The target is small ribosomal subunit protein bS6 from Candidatus Roizmanbacteria, possibly a single domain of it: MTQTNLDAYEIVFITKDKDSKALETMTDLISEFGGKIEKKDSWGVKKFYFPIKKEIQGAYFNCFFSLQKSNLKALTKKLDYSENLLRFLLLKVNK

The starting binder is a nanobody (VHH): QVQLQESGGGLVQAGGSLRLSCTASGRTFSFYEMGWFRQAPGKEREFVATVDRSGRSTDYADSVKGRFTISRDNAKNTVYLQMNSLKPEDTAVYYCAAFDIFSPNPSDGNVYWGQGTQVTVSS

Predicted structure:
Amino acid sequence: MTQTNLDAYEIVFITKDKDSKALETMTDLISEFGGKIEKKDSWGVKKFYFPIKKEIQGAYFNCFFSLQKSNLKALTKKLDYSENLLRFLLLKVNK
Amino acid sequence: QVQLQESGGGLVQAGGSLRLSCTASGRTFSFYEMGWFRQAPGKEREFVATVDRSGRSTDYADSVKGRFTISRDNAKNTVYLQMNSLKPEDTAVYYCAAFDIFSPNPSDGNVYWGQGTQVTVSS
């Protein structure tokens, strides 16, 4: 039994549809910062209503994970510098 | 969930300028990516411009690049479209749109549309 106080998070992220390692890359990154993957899903490729970085469609993914709050800023900073992401949204899950 | 109201449309001569505004009420404006679309009579609604949640990243249809500028002011819950060097082919109803592109069900209920504002460009 762990005594670690981890907060729960969800990330929804969108990549170019030809990036076959996008989900693995994200889960590896989360683990690098001490996160634990709780659930991961691929939502498939979806057409956009408008271009995003000149792409007309992208691959959608969802991850639920736990992470110490103190590591969240470092993870977010790494994601902000990623050229492989079209968009991402990281939210704390309450209860 | 979000209600959008466009304004600023009207009649203008070719080469002229107009500035459209779209004000949001309801859910938090800064959550949405915002855009402008237009529909000319007998044609399908087409993309014009979008701006991300922060206001820093924009995209434009090729037909309007260099002439139109999208921007947003999150403190005023407003998105703008500055339209310069207008041409008769820009004549259309212009619609504001709000997109929740991160919805768990992205195909359902993730787009909200305004009622539209008429822009007519005469030669």

The site combines a strand surface, including the target's Val12, Ile14 and Arg87 to Leu89, with an aromatic-rich loop running from Phe48 to Lys54. The target's Trp43, Lys46 and Tyr60 also belong to it. The nanobody meets this surface mainly through CDR3, with help from CDR1, CDR2 and the framework. Residues are numbered sequentially along each chain, without an antibody numbering scheme. All structures and binding effects described here are computed, and none has been measured.

## Variant 1: CDR2 and CDR3

With D52A+F102I+P106E, predicted binding is weaker than for the starting design. In that design, the binder's Phe102 lies against the target's Val12, Ile14, Arg87, Phe88 and Leu89. The binder's Pro106 rests on target Lys46, and its Asp52 grazes Arg87. The variant has no reliable pose, so the loss cannot be traced to one replacement. The starting design remains the current lead.

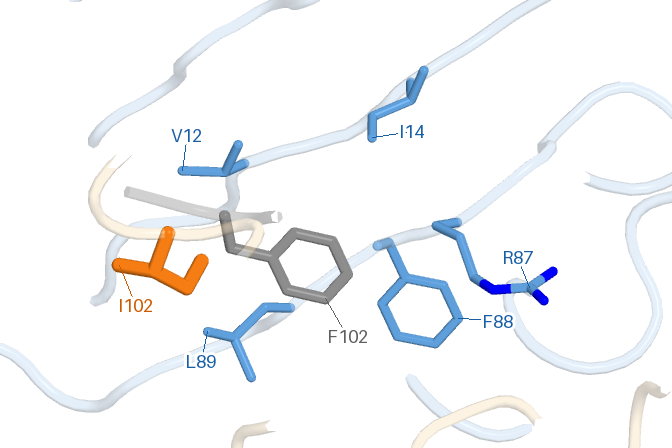
F102I is shown with the old side chain in gray, the new one in orange, and target Val12, Ile14, Arg87, Phe88 and Leu89 in blue. The close-ups each come from a single predicted structure, whose polar contacts are dashed; the description keeps to bonds found in a majority of the models.

## Variant 2: position 104

P104S leaves predicted binding essentially unchanged. Serine at this CDR3 position sits against the target's Trp43, as proline does, which suggests that the contact does not need the proline ring. Pro104 is kept.

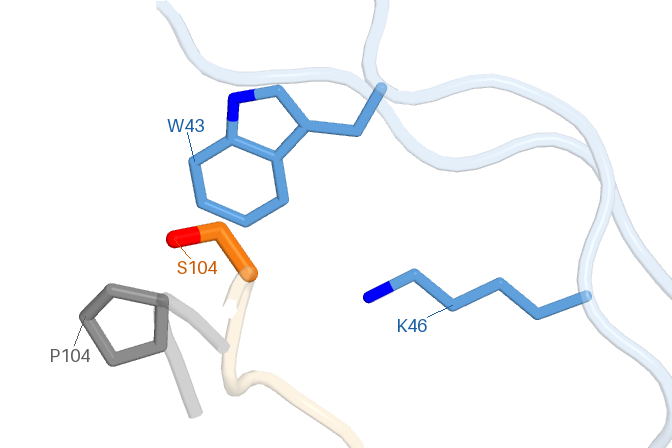
P104S is shown with target Trp43 and Lys46.

## Variant 3: position 99

F99W is computed to be roughly neutral. The binder's Phe99, in CDR3, contacts the target's Tyr49 and Phe50, and the larger indole also reaches Phe48 and Ile52. Target Phe50 exchanges one framework partner, Phe47, for another, Phe37, while binder Asp59 gains a hydrogen bond to the backbone of target Lys53. The broader contact brings no clear benefit, and the current lead stands.

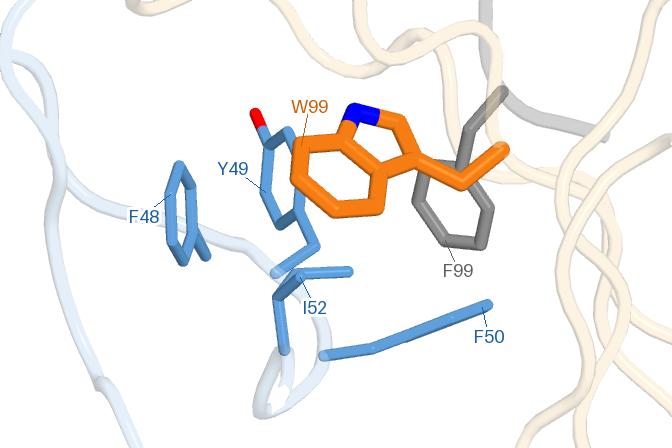
F99W is shown with target Phe48, Tyr49, Phe50 and Ile52.

## Variant 4: position 99

F99Y is predicted to strengthen binding. Tyrosine keeps the ring contacts with the target's Tyr49 and Phe50, adds Phe48, and hydrogen-bonds to the Tyr49 backbone. Binder Phe37 and Asp59 gain contacts much as they do with tryptophan, so the hydroxyl's bond is the likeliest source of the advantage. This variant becomes the current lead.

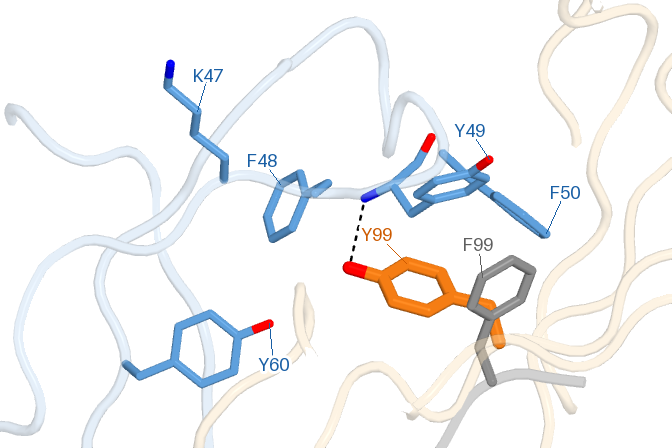
F99Y is shown with target Lys47, Phe48, Tyr49, Phe50 and Tyr60.

## Variant 5: three CDR3 positions

For I101N+P104L+P106T, predicted binding is much weaker. In the current lead, binder Ile101 nestles among the target's Ile14, Phe48 and Ile52, with its backbone hydrogen-bonded to Tyr60. The binder's Pro104 backbone bonds to target Lys46, which Pro106 also touches. No dependable pose emerges for the variant. Putting an amide among nonpolar groups and removing two loop-stiffening prolines could each contribute. None of the replacements is kept.

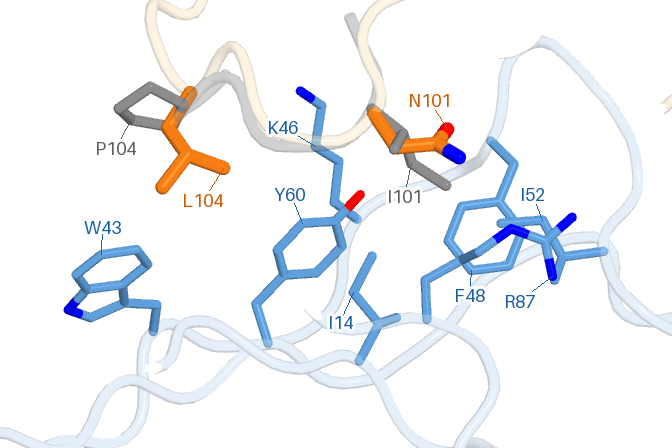
I101N and P104L are shown with target Ile14, Trp43, Lys46, Phe48, Ile52, Tyr60 and Arg87.

## Variant 6: position 53

R53W is computed to be unfavorable. The binder's Arg53, in CDR2, only brushes the target's Phe88 and Leu89, whereas tryptophan lies against Phe88 and hydrogen-bonds to its backbone. Elsewhere, binder Glu33 gains target Ile52, but binder Phe37 and Ala97 lose target Tyr49 and Phe50, respectively. Those losses may outweigh the local gain. The current lead is unchanged.

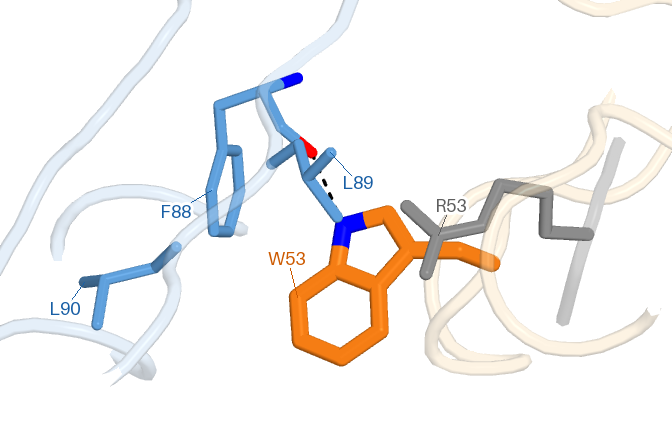
R53W is shown with target Phe88, Leu89 and Leu90.

## Variant 7: all three CDRs

F31T+R53W+I101L gives stronger predicted binding. In the current lead, binder Phe31 has no stable contact, while threonine settles against the target's Leu89. Binder Trp53 bonds to the target's Phe88 backbone and touches Phe88 and Leu89. Binder Leu101 preserves the isoleucine's contacts and extends to target Arg87. Further away, binder Arg56 meets target Asp80, and binder Asp62 forms a salt bridge with target Lys54.

Because R53W alone is unfavorable, the gain probably involves F31T, I101L or the combination, but their shares cannot be separated. All three pass into the current lead.

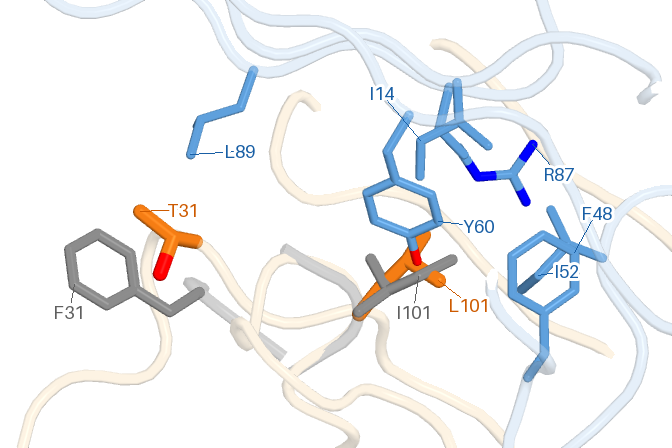
I101L and F31T are shown with target Ile14, Phe48, Ile52, Tyr60, Arg87 and Leu89.

## Variant 8: position 99

Y99L is predicted to weaken binding. Leucine still touches the target's Tyr49 and Phe50, but it misses Phe48 and cannot hydrogen-bond to the Tyr49 backbone. Together with the phenylalanine and tryptophan results, this suggests that nonpolar bulk does not substitute for a ring with a well-placed hydroxyl. Tyr99 stays.

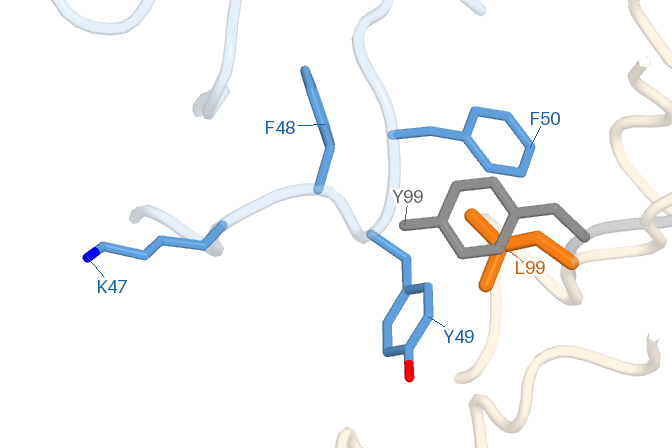
Y99L is shown with target Lys47, Phe48, Tyr49 and Phe50.

## Variant 9: position 31

Predicted binding is weaker with T31S. The binder's Thr31, in CDR1, leans on the target's Leu89, while serine makes no lasting contact. Both carry a hydroxyl, so threonine's extra methyl group probably supplies the fit against the leucine. Thr31 is retained.

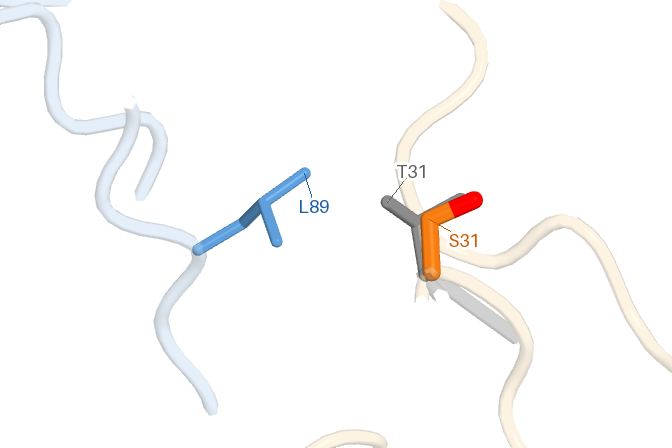
T31S is shown with target Leu89.

## Variant 10: position 53

W53P is computed to be favorable. Proline gives up tryptophan's packing and hydrogen bond with the target's Phe88, keeping only Leu89. Meanwhile, binder Pro104 gains target Trp43, and binder Asp108 and Trp113 gain target Tyr49. A compact, rigid residue in CDR2 may let the rest of the nanobody seat better. That reading also fits variant 6, where tryptophan's local gains come with losses elsewhere. Pro53 joins the current lead.

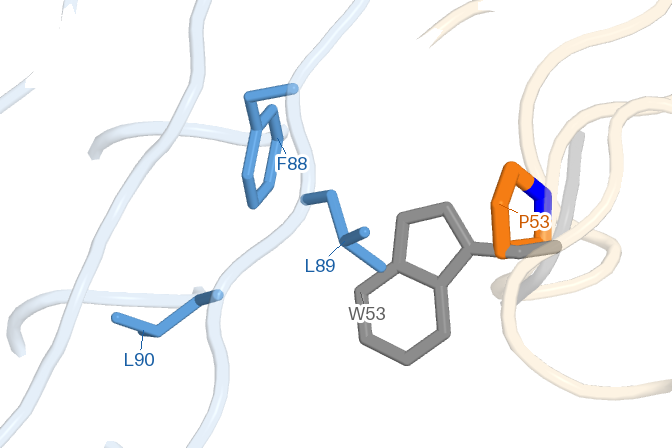
W53P is shown with target Phe88, Leu89 and Leu90.

## Variant 11: CDR2 and CDR3

T58R+F102G+P106S is predicted to weaken binding greatly. Glycine strips away the binder's Phe102 ring, leaving only a glancing contact with target Leu89. Binder Ser106 loses the proline's contacts with target Lys46 and Tyr60, and binder Arg58 finds no stable partner where threonine grazes target Arg87. The backbone-involving hydrogen bonds of binder Tyr99 and Leu101 also disappear, although new bonds form elsewhere. The uncovered hydrophobic patch is a plausible cause, but this variant does not isolate it. The current lead holds.

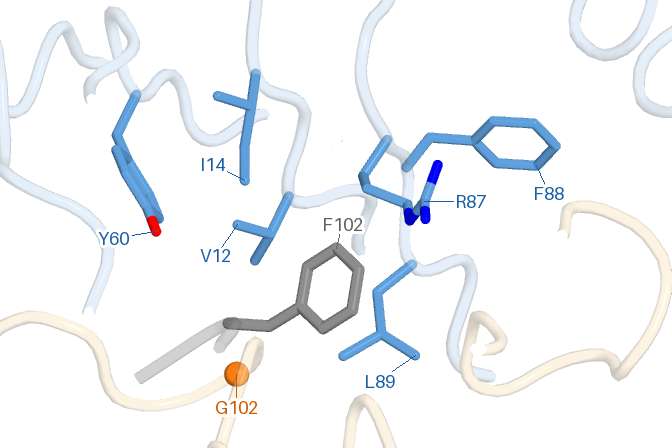
F102G is shown with target Val12, Ile14, Tyr60, Arg87, Phe88 and Leu89.

## Variant 12: three CDR3 positions

P106D+D108T+V111Y is computed to be unfavorable. Binder Asp106 loses the proline's contacts with target Lys46 and Tyr60, and forms no steady salt bridge to the lysine despite its opposite charge. Binder Thr108 loses the aspartate's contact with target Tyr49, while binder Tyr111 touches Tyr49 just as valine does. The lost packing may explain the result, with no single replacement identifiable as the cause. All three are dropped.

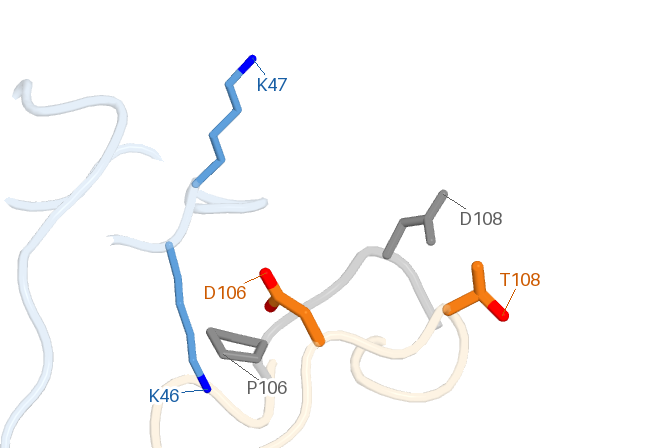
P106D and D108T are shown with target Lys46 and Lys47, with the old binder laid onto the new pose.

## Variant 13: position 102

With F102L, predicted binding is far weaker. Leucine touches the same target residues as phenylalanine: Val12, Ile14, Arg87, Phe88 and Leu89. The visible losses lie further along CDR3, where Pro104 no longer bonds to target Lys46, and Pro106 leaves target Lys46 and Tyr60. The flat ring may both fill the patch more completely and position the loop that follows it. Phe102 remains.

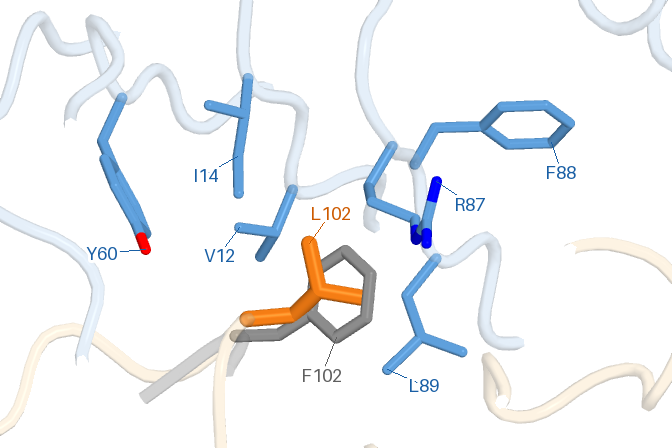
F102L is shown with target Val12, Ile14, Tyr60, Arg87, Phe88 and Leu89.

## Variant 14: position 101

L101N makes predicted binding weaker. Asparagine keeps the backbone hydrogen bond to the target's Tyr60 and adds one from its side chain, but gives up leucine's packing with Ile14, Phe48, Ile52 and Arg87. Binder Tyr99 also loses its bond to target Tyr49. An added polar interaction apparently cannot repay the loss of hydrophobic contact here, and Leu101 is kept.

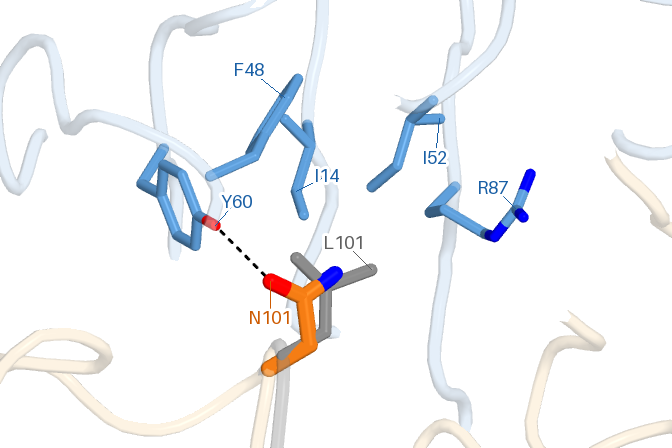
L101N is shown with target Ile14, Phe48, Ile52, Tyr60 and Arg87.

## Variant 15: position 33

E33N is computed to be strongly unfavorable. The binder's Glu33, in CDR1, forms a salt bridge with the target's Arg87 and lies against Phe50 and Ile52. The shorter, neutral asparagine keeps only a hydrogen bond to Arg87, and a new bond from binder Ser57 to that arginine does not compensate. Both charge and reach probably matter, so Glu33 stays.

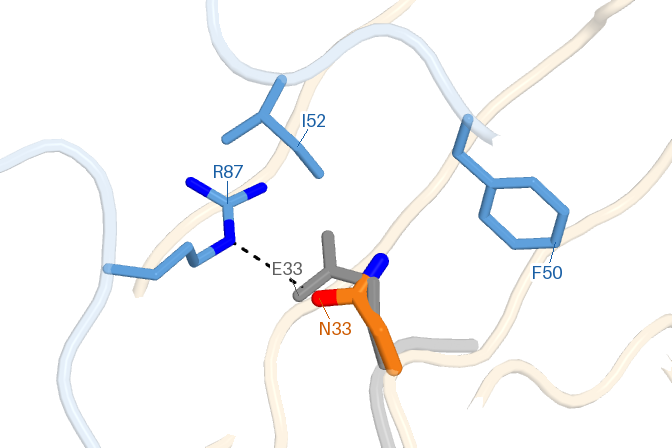
E33N is shown with target Phe50, Ile52 and Arg87.

## Variant 16: three CDR3 positions

Y99F+L101R+P104F yields much weaker predicted binding. The pose shifts, and binder Phe99 keeps target Phe50 but loses Tyr49, including the hydrogen bond. Binder Arg101 leaves the leucine's hydrophobic pocket for a salt bridge with target Glu10. Binder Phe104 abandons the proline's partners, target Trp43 and Lys46, for Ile14, Phe48, Phe50 and Ile52, and forms a backbone bond with Tyr49. The new contacts seem a poor exchange for the original CDR3 arrangement, though the individual effects are unresolved. The current lead is retained.

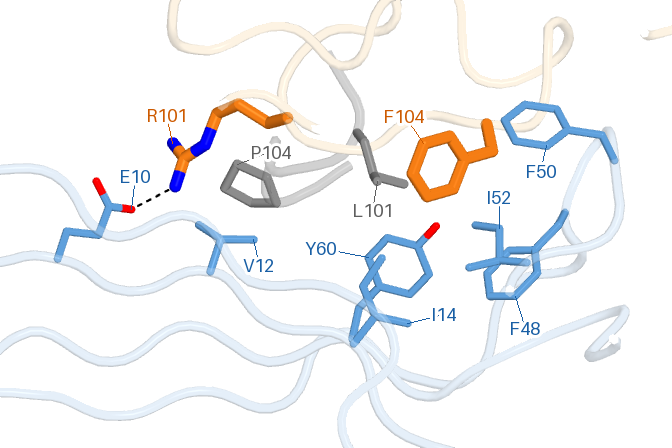
P104F and L101R are shown with target Glu10, Val12, Ile14, Phe48, Phe50, Ile52 and Tyr60, with the old binder laid onto the new pose.

## The resulting design

The best design overall is variant 10, which differs from the start by F31T+R53P+F99Y+I101L. Its predicted binding is much stronger than that of the starting nanobody, and its interface is modelled with confidence.

Its sequence is: QVQLQESGGGLVQAGGSLRLSCTASGRTFSTYEMGWFRQAPGKEREFVATVDPSGRSTDYADSVKGRFTISRDNAKNTVYLQMNSLKPEDTAVYYCAAYDLFSPNPSDGNVYWGQGTQVTVSS

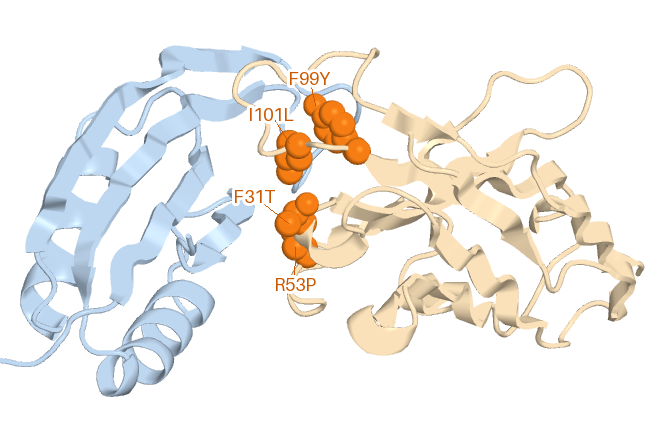
The whole final complex is shown with the target in pale blue, the binder in pale orange, and side chains that differ from the start as orange spheres.

## What the target wants

The predictions favor a hydrophobic CDR3 core with precise shapes. Binder position 102 calls for phenylalanine over the target's Val12, Ile14 and Arg87 to Leu89. Position 101 suits a branched aliphatic residue such as leucine among target Ile14, Phe48 and Ile52. Position 99 prefers tyrosine, which packs against the target's aromatic loop and bonds to its Tyr49 backbone. Beside this core, binder Glu33 supplies the charge and length to pair with target Arg87.

Around the target's Leu89, the predictions favor compact residues, namely threonine at binder position 31 and proline at 53. Serine is tolerated at binder position 104 in the starting design. Binder Pro106 is prudent to keep, although it is only ever replaced alongside other residues.

The changes computed to be unfavorable, and so best avoided, include shrinking Phe102, making position 101 polar, swapping Glu33 for a short neutral residue, and removing Tyr99's ring and hydroxyl or Thr31's methyl group. A larger side chain or an extra hydrogen bond is no assurance of stronger predicted binding, especially when contacts elsewhere are lost with it.